# Redesigning a nanobody against a nucleotidyltransferase domain-containing protein

The target was a nucleotidyltransferase domain-containing protein from the Terrabacteria group.

Target sequence: MNRDHLAAEPVLALLGMRRTLARRLTSALEEWGVQPCHASLFGSASRGDGGTDGDIDVFLVRPPGLDAEAPGWRSDVDALSAAVLRWTGNRAGIAEVSLGDVHRLKRERPPIVENLERDAITLVGIDVHRLFAAAEG

Starting nanobody, numbered sequentially along the chain: DVQLVESGGGVVQPGGSLRLSCVASGYISSFLGIGWYRQAPGKEREKVAHIFLLGYLYYADSAKGRFTISRDESKNTVYLQMNSLRPEDTAAYYCRAERLGSSRDYWGQGTLVTVSS

A model of the two together, with the target as the first chain:
């Protein structure tokens, strides 16, 4: 009896932590000088590479025309990574891409796309399911 | 510009093993994906195994359970461990990289794997 209840608690606690982290990330992202086209939080449970610290992943899409090395943008990304480390004790995996990279991901649909569609919590910008939706032709 | 150099190919009997290496001239963490394709004589090139952003993996059905892709970021190297090799694994194996922010693919020169008795 208590065993079934206790088994349910770890799942609920994990979901609560992800929601809290998503709220903190969203608040931080809203302070950025240049807003991404999309940012989402997703897990690394299905990465398959055997990494030890990858439960916290952020998918980040730069807006069109932004230089990836723009100092304000780099500073904001670095600060976000540092904030996650302070909040959780785990480094964040940040997958930063351009819109052109998104187009390639839509076409090729590697495993990261399926994981994003299944697991991601959209923080800012275009919702993850709309980001990868097939174009109507 | 990115250069990819493969090594580790050779001749092996069925059931044997080989480890392929691909050394990249740039940071492999800056790639959208990096991994292995192969082309057997008279056949089209096929994707075998790839590592994508944040370590997400792909394996072709023909490779699952027998091949393992891995990376060593300190050496800018991607490996393909190939076990339980079969004659149908005979092919030229090519390293391919997809760089972030570029539409360009980068390919190595290839390394030949021959599985024969």

All structures and binding effects described here were computed, and none was measured.

## 1. L53K

The short version for L53K, in CDR2, was weaker predicted binding than the starting design. The binder's L53 had rested against target A95, whereas the lysine design could not be placed on the target with confidence. Burying a charge beside a small nonpolar side chain was probably costly. The starting design was kept.

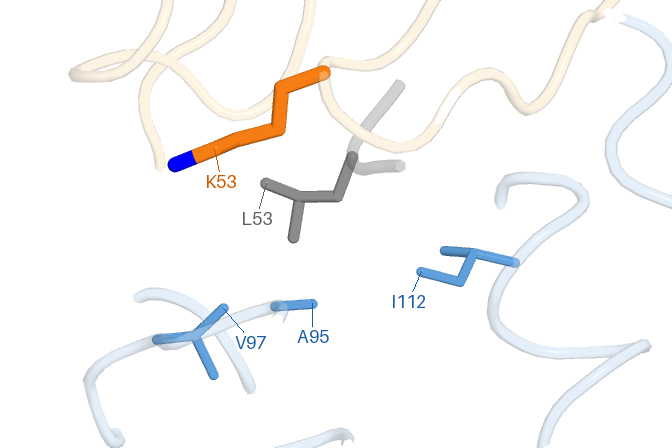
L53K laid onto the earlier pose, with the old side chain in gray, the new one in orange, and target A95, V97 and I112 in blue. These views use one predicted model apiece and draw its polar contacts as dashes; a bond that most other predictions lack is treated as absent in the text.

## 2. G55Y/D105W

After G55Y/D105W, predicted binding to the target was reduced. In CDR2, G55 had only grazed target R47 and D49, while D105 in CDR3 had formed a salt bridge with target R104. No reliable pose emerged for the new design. Tyrosine may have crowded the loop, and tryptophan could not preserve the charge pair, but their effects could not be separated. Both were dropped.

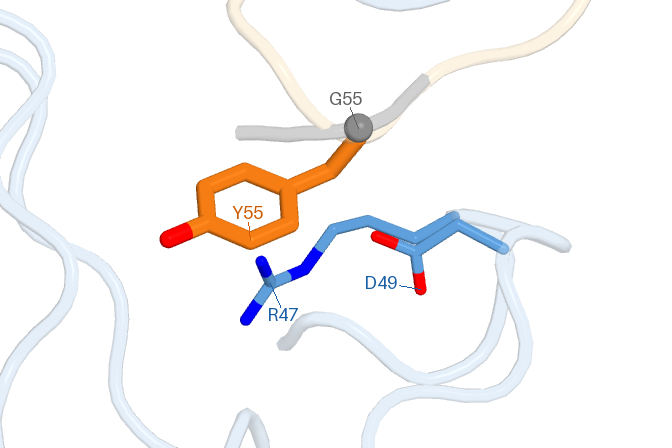
G55Y laid onto the earlier pose, with target R47 and D49.

## 3. Y56W

Modelled engagement of the target waned with Y56W. This CDR2 tyrosine had nestled among target F42, S46, R47, I112 and N115, and the tryptophan design had no convincing bound arrangement. Although both residues are aromatic, the double ring may have been too large for a site with so many neighbours. Tyrosine stayed.

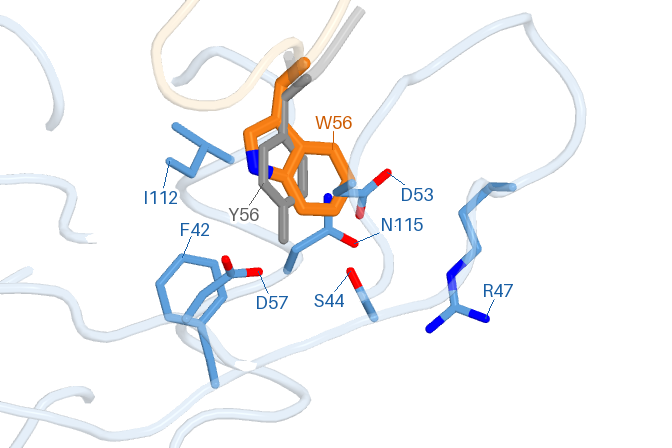
Y56W among target residues including F42, R47, D57, I112 and N115.

## 4. L54K/G101H

Set against L54K/G101H, the best design so far remained the better predicted binder. L54 in CDR2 had packed against target F42, D57, G93 and A95, with a backbone hydrogen bond to target R47. G101 in CDR3 had made a backbone hydrogen bond to target D101. The new design's placement was uncertain. Lysine may have suited the largely nonpolar patch poorly despite the nearby aspartate, or histidine may have strained CDR3.

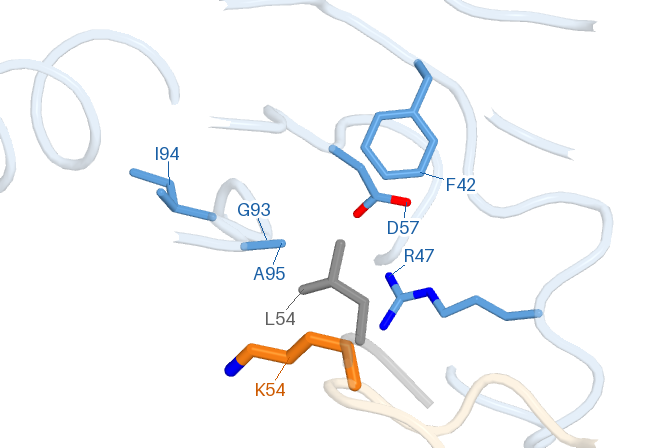
L54K laid onto the earlier pose, with target F42, R47, D57, G93, I94 and A95.

## 5. L100K

For L100K, in CDR3, the verdict was much better predicted binding. Leucine had merely brushed target E96, V97 and D101, whereas lysine donated a hydrogen bond to the backbone of target E96. A long, positive side chain plausibly suited this acidic neighbourhood better.

Contacts also shifted elsewhere. Binder L32 traded target L105 for D101, binder L53 reached target I112, and a backbone hydrogen bond to target R104 passed from binder S103 to the binder's own R104. L100K was carried forward.

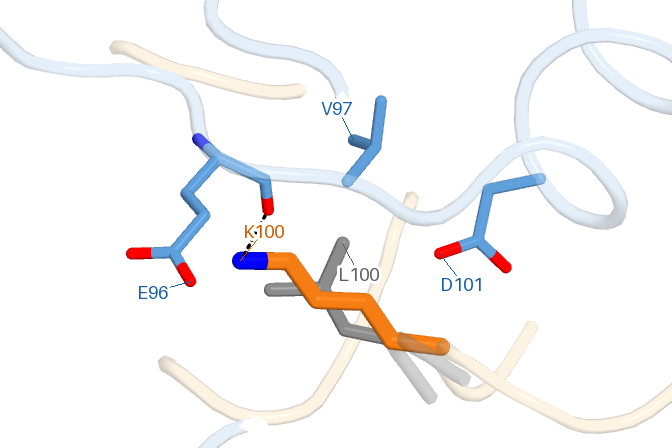
L100K beside target E96, V97 and D101.

## 6. S102I

Binding after S102I was predicted to be sharply reduced. S102 in CDR3 had made a backbone hydrogen bond to target R104, and the isoleucine design yielded no trustworthy pose. A backbone contact alone did not explain why the side chain mattered, though a branched, nonpolar residue may have disturbed the loop's shape. Serine was retained.

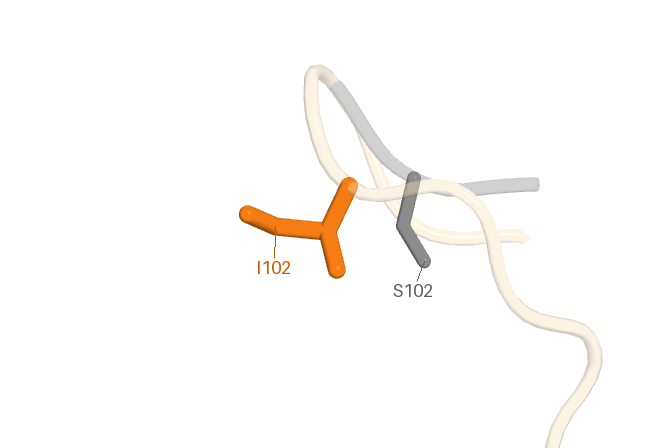
S102I laid onto the earlier pose, with no target residue near enough to draw.

## 7. E98L/R104K

Predicted engagement of the target intensified with E98L/R104K, both in CDR3. Binder E98 had lain against target R104, with its negative charge close to that of target E108. Leucine packed against both, probably easing the repulsion while using the hydrocarbon stems of these charged residues.

At binder position 104, lysine lost arginine's backbone hydrogen bond and only skimmed target R104. Meanwhile, K47 in the binder's framework gained a salt bridge with target E108. Neither replacement could be credited alone, and both joined L100K in the best design so far.

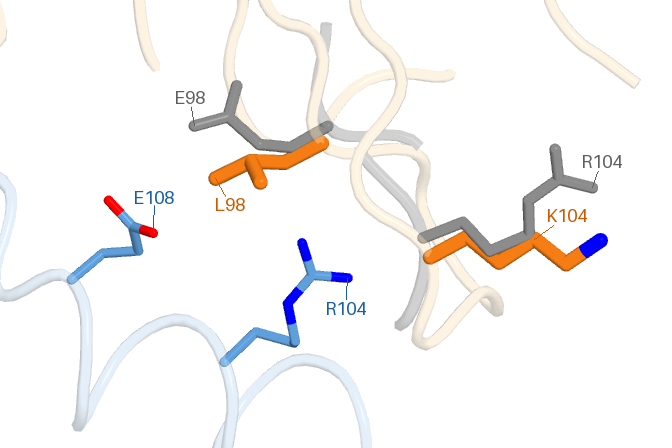
E98L/R104K with target R104 and E108.

## 8. F52W

Once F52W was made, the best design so far was outperformed as a predicted binder. In CDR2, phenylalanine had rested on target P110 and P111, whereas tryptophan spanned target L105, E108 and P110. The broader ring presumably covered this surface more fully, and the gain came even though binder K47 lost its salt bridge with target E108. F52W was carried forward.

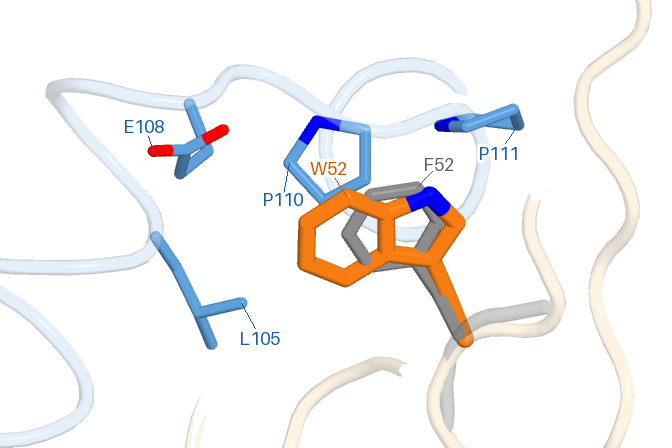
F52W with target L105, E108, P110 and P111.

## 9. Y56G

In short, Y56G meant much worse predicted binding. By this stage, binder Y56 packed against target F42, I112 and N115 and formed a hydrogen bond with target D57. Glycine kept only a faint touch on target R47.

Nearby, binder W52 exchanged target L105 for P111, binder L53 lost target V97, and binder Y58 lost target P111. Removing the side chain probably left a gap and loosened CDR2. The replacement was discarded.

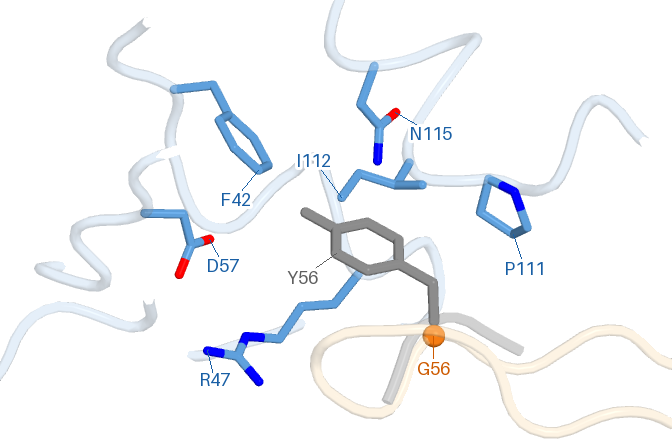
Y56G with target F42, R47, D57, P111, I112 and N115.

## 10. S103E

Computed binding after S103E was essentially unchanged. Serine and glutamate at this CDR3 position both made only glancing contact with target R104. Opposite charges need suitable distance and direction to form a salt bridge, and none appeared here. The best design so far kept its serine.

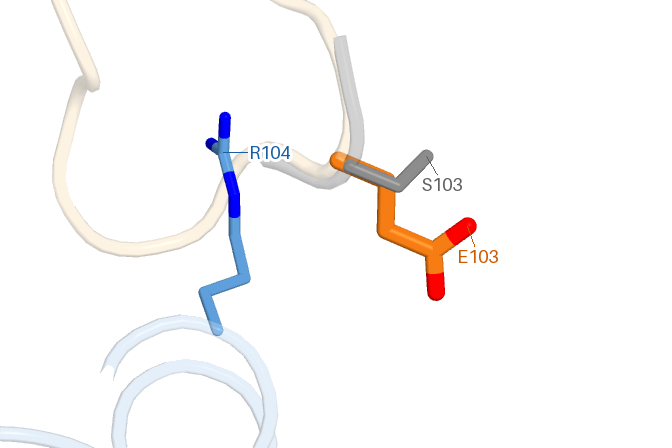
S103E beside target R104.

## 11. Y56V

With Y56V, modelled engagement of the target persisted at about the same level. Valine gave up tyrosine's hydrogen bond to target D57 and its packing against target F42 and N115, but held on to I112 and added P111. Binder W52 lost its contact with target L105.

Read alongside the glycine and tryptophan designs, this suggested that position 56 needed some nonpolar bulk within a size limit, while the ring and hydrogen bond were dispensable. Y56V was not adopted.

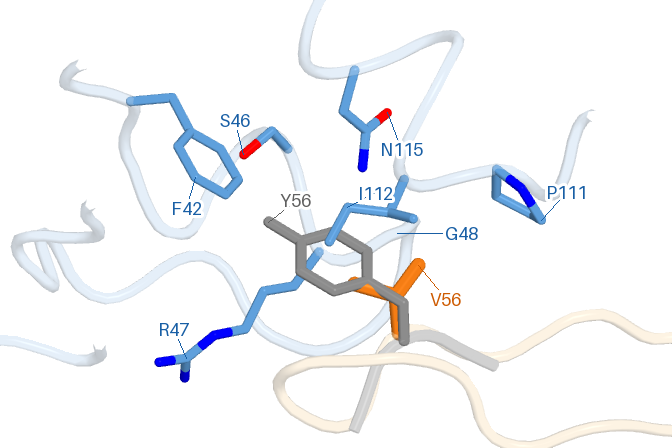
Y56V among target residues including F42, P111, I112 and N115.

## 12. L32G/L54V

Compared with L32G/L54V, the best design so far was by far the better predicted binder. L32 in CDR1 had leaned on target D101 and R104, while L54 in CDR2 had covered target F42, D57, G93, I94 and A95. The new design found no dependable pose. Shortening the leucines probably removed useful packing, although either replacement could have caused most of the loss.

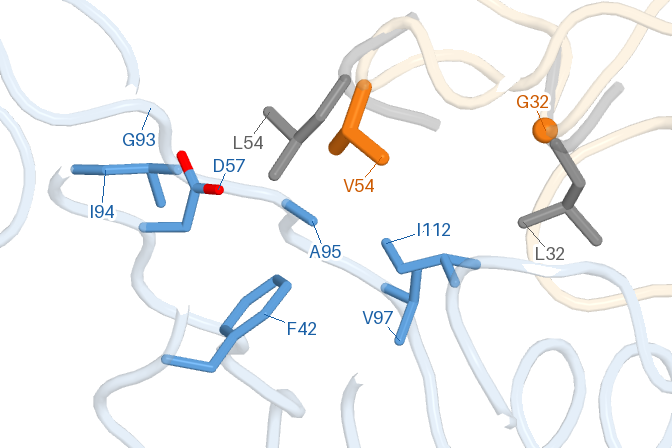
L32G/L54V laid onto the earlier pose, with target residues including F42, D57, I94 and A95.

## 13. K100H/S103Y

The prediction for K100H/S103Y came down to worse binding. Binder K100's hydrogen bond to the backbone of target E96 gave way to one from histidine to target D101. Tyrosine at 103, like serine, scarcely reached target R104. Histidine is shorter than lysine and mostly neutral, so it may have matched the acidic patch less well, but a cost from tyrosine could not be excluded. Neither was kept.

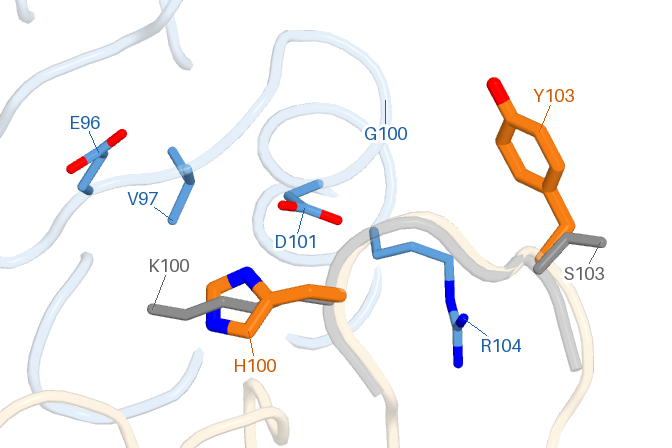
K100H/S103Y with target E96, V97, G100, D101 and R104.

## 14. K100I/K104S

Binding after K100I/K104S was expected to be reduced. Isoleucine lost the hydrogen bond to target E96 and only grazed target R62, E96 and D101. Serine made a backbone hydrogen bond to target R104, which binder K104 had hardly contacted.

Elsewhere, binder K47 regained its salt bridge with target E108, binder R99 added a backbone hydrogen bond to target R104, and binder R96 no longer sat near that like charge. Contact with target L105 passed from binder L53 to L32. Losing lysine at 100 plausibly outweighed the gains, though the pairing left this unproven. Both lysines stayed.

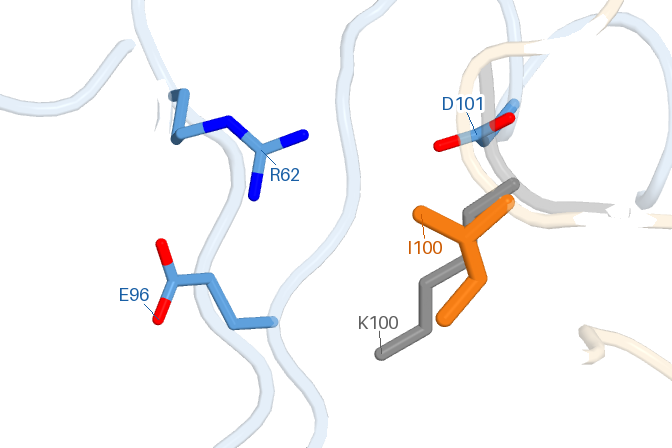
K100I with target R62, E96 and D101.

## 15. S102D

Predicted engagement by the S102D design held about steady. Aspartate preserved serine's backbone hydrogen bond to target R104. Given the earlier isoleucine result, this CDR3 position seemed to accept small polar residues, which often sit comfortably in turns. The replacement was not carried forward.

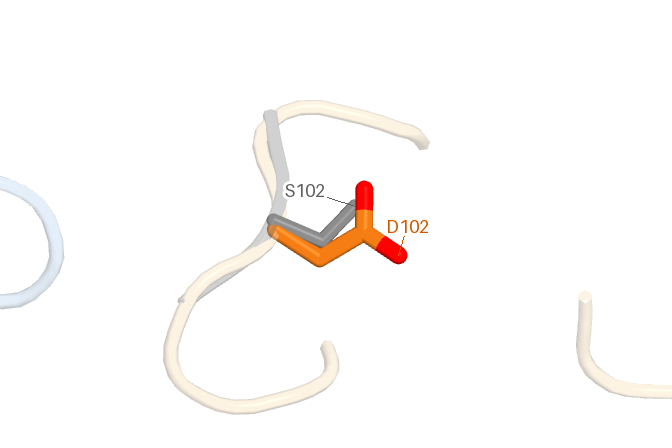
S102D, with no target residue near enough to draw.

## 16. L32F/L54I

When L32F/L54I was tried, the best design so far remained the much stronger predicted binder. Binder L32 had packed against target D101 and R104, and binder L54 against the patch around target F42 and A95. The new design could not be positioned reliably. Both replacements were still hydrophobic, which pointed to shape: phenylalanine adds a rigid ring, and isoleucine branches closer to the backbone. Which mattered more was unresolved.

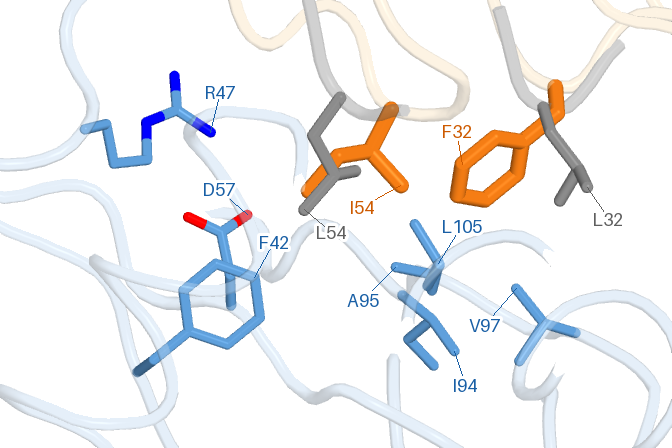
L32F/L54I laid onto the earlier pose, with target residues including F42, D57, A95 and L105.

## 17. S103D

The short version for S103D was no appreciable change in predicted binding. Aspartate, like serine and glutamate before it, made only marginal contact with target R104. This CDR3 side chain probably lay too far toward the edge of the interface for a negative charge to help. Serine stayed.

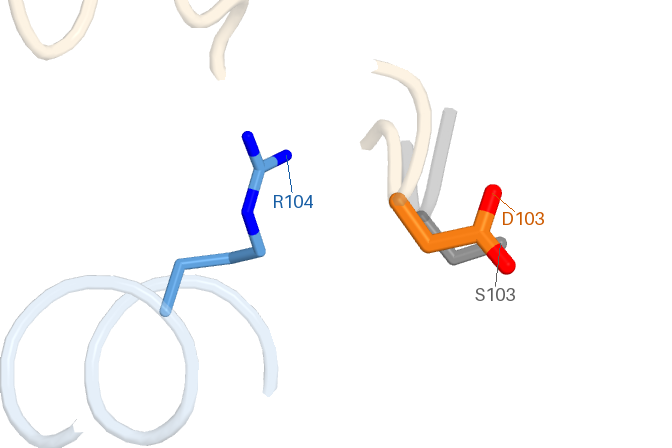
S103D beside target R104.

## The resulting design

The best design overall was design 8, which carried F52W/E98L/L100K/R104K. It was predicted to bind far better than the starting nanobody, and its interface was modelled with confidence.

Final sequence: DVQLVESGGGVVQPGGSLRLSCVASGYISSFLGIGWYRQAPGKEREKVAHIWLLGYLYYADSAKGRFTISRDESKNTVYLQMNSLRPEDTAAYYCRALRKGSSKDYWGQGTLVTVSS

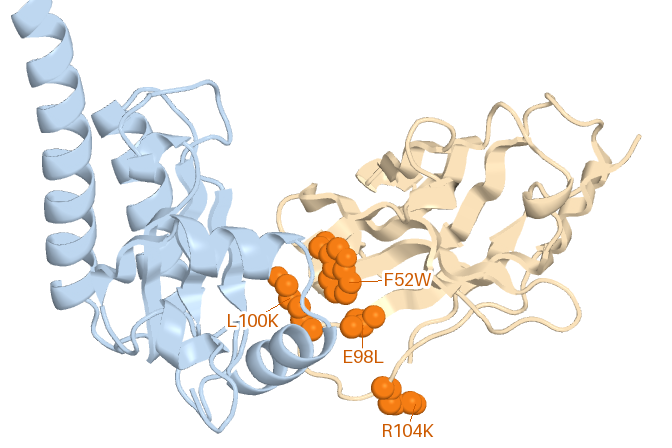
The whole final complex, with the target in pale blue, the binder in pale orange, and side chains that differ from the start as orange spheres.

## What this target wants from a binder

The predictions favored a closely fitting, hydrophobic CDR2. That meant tryptophan at 52 against target L105, E108 and P110, and leucines at 53 and 54 over the strands bearing target F42 and A95. Position 56 accepted tyrosine or valine against target I112, but neither glycine nor tryptophan. Binder Y58 added packing against target P111, as did L32 in CDR1 against target D101 and R104.

In CDR3, they most clearly favored lysine at 100, near target E96. Leucine at 98, tested only together with lysine at 104, was preferred to an acid beside target E108. The best design also kept G101 and a small polar residue at 102 for backbone hydrogen bonds, along with salt bridges from binder R96 to target E108 and from binder D105 to target R104.

The predictions argued against lysine at 53 and isoleucine at 102, and acids at 103 offered nothing. Every paired replacement involving binder L32, L54, G55, K100, G101 or D105 lowered predicted binding, so those positions called for caution even where individual effects remained unknown.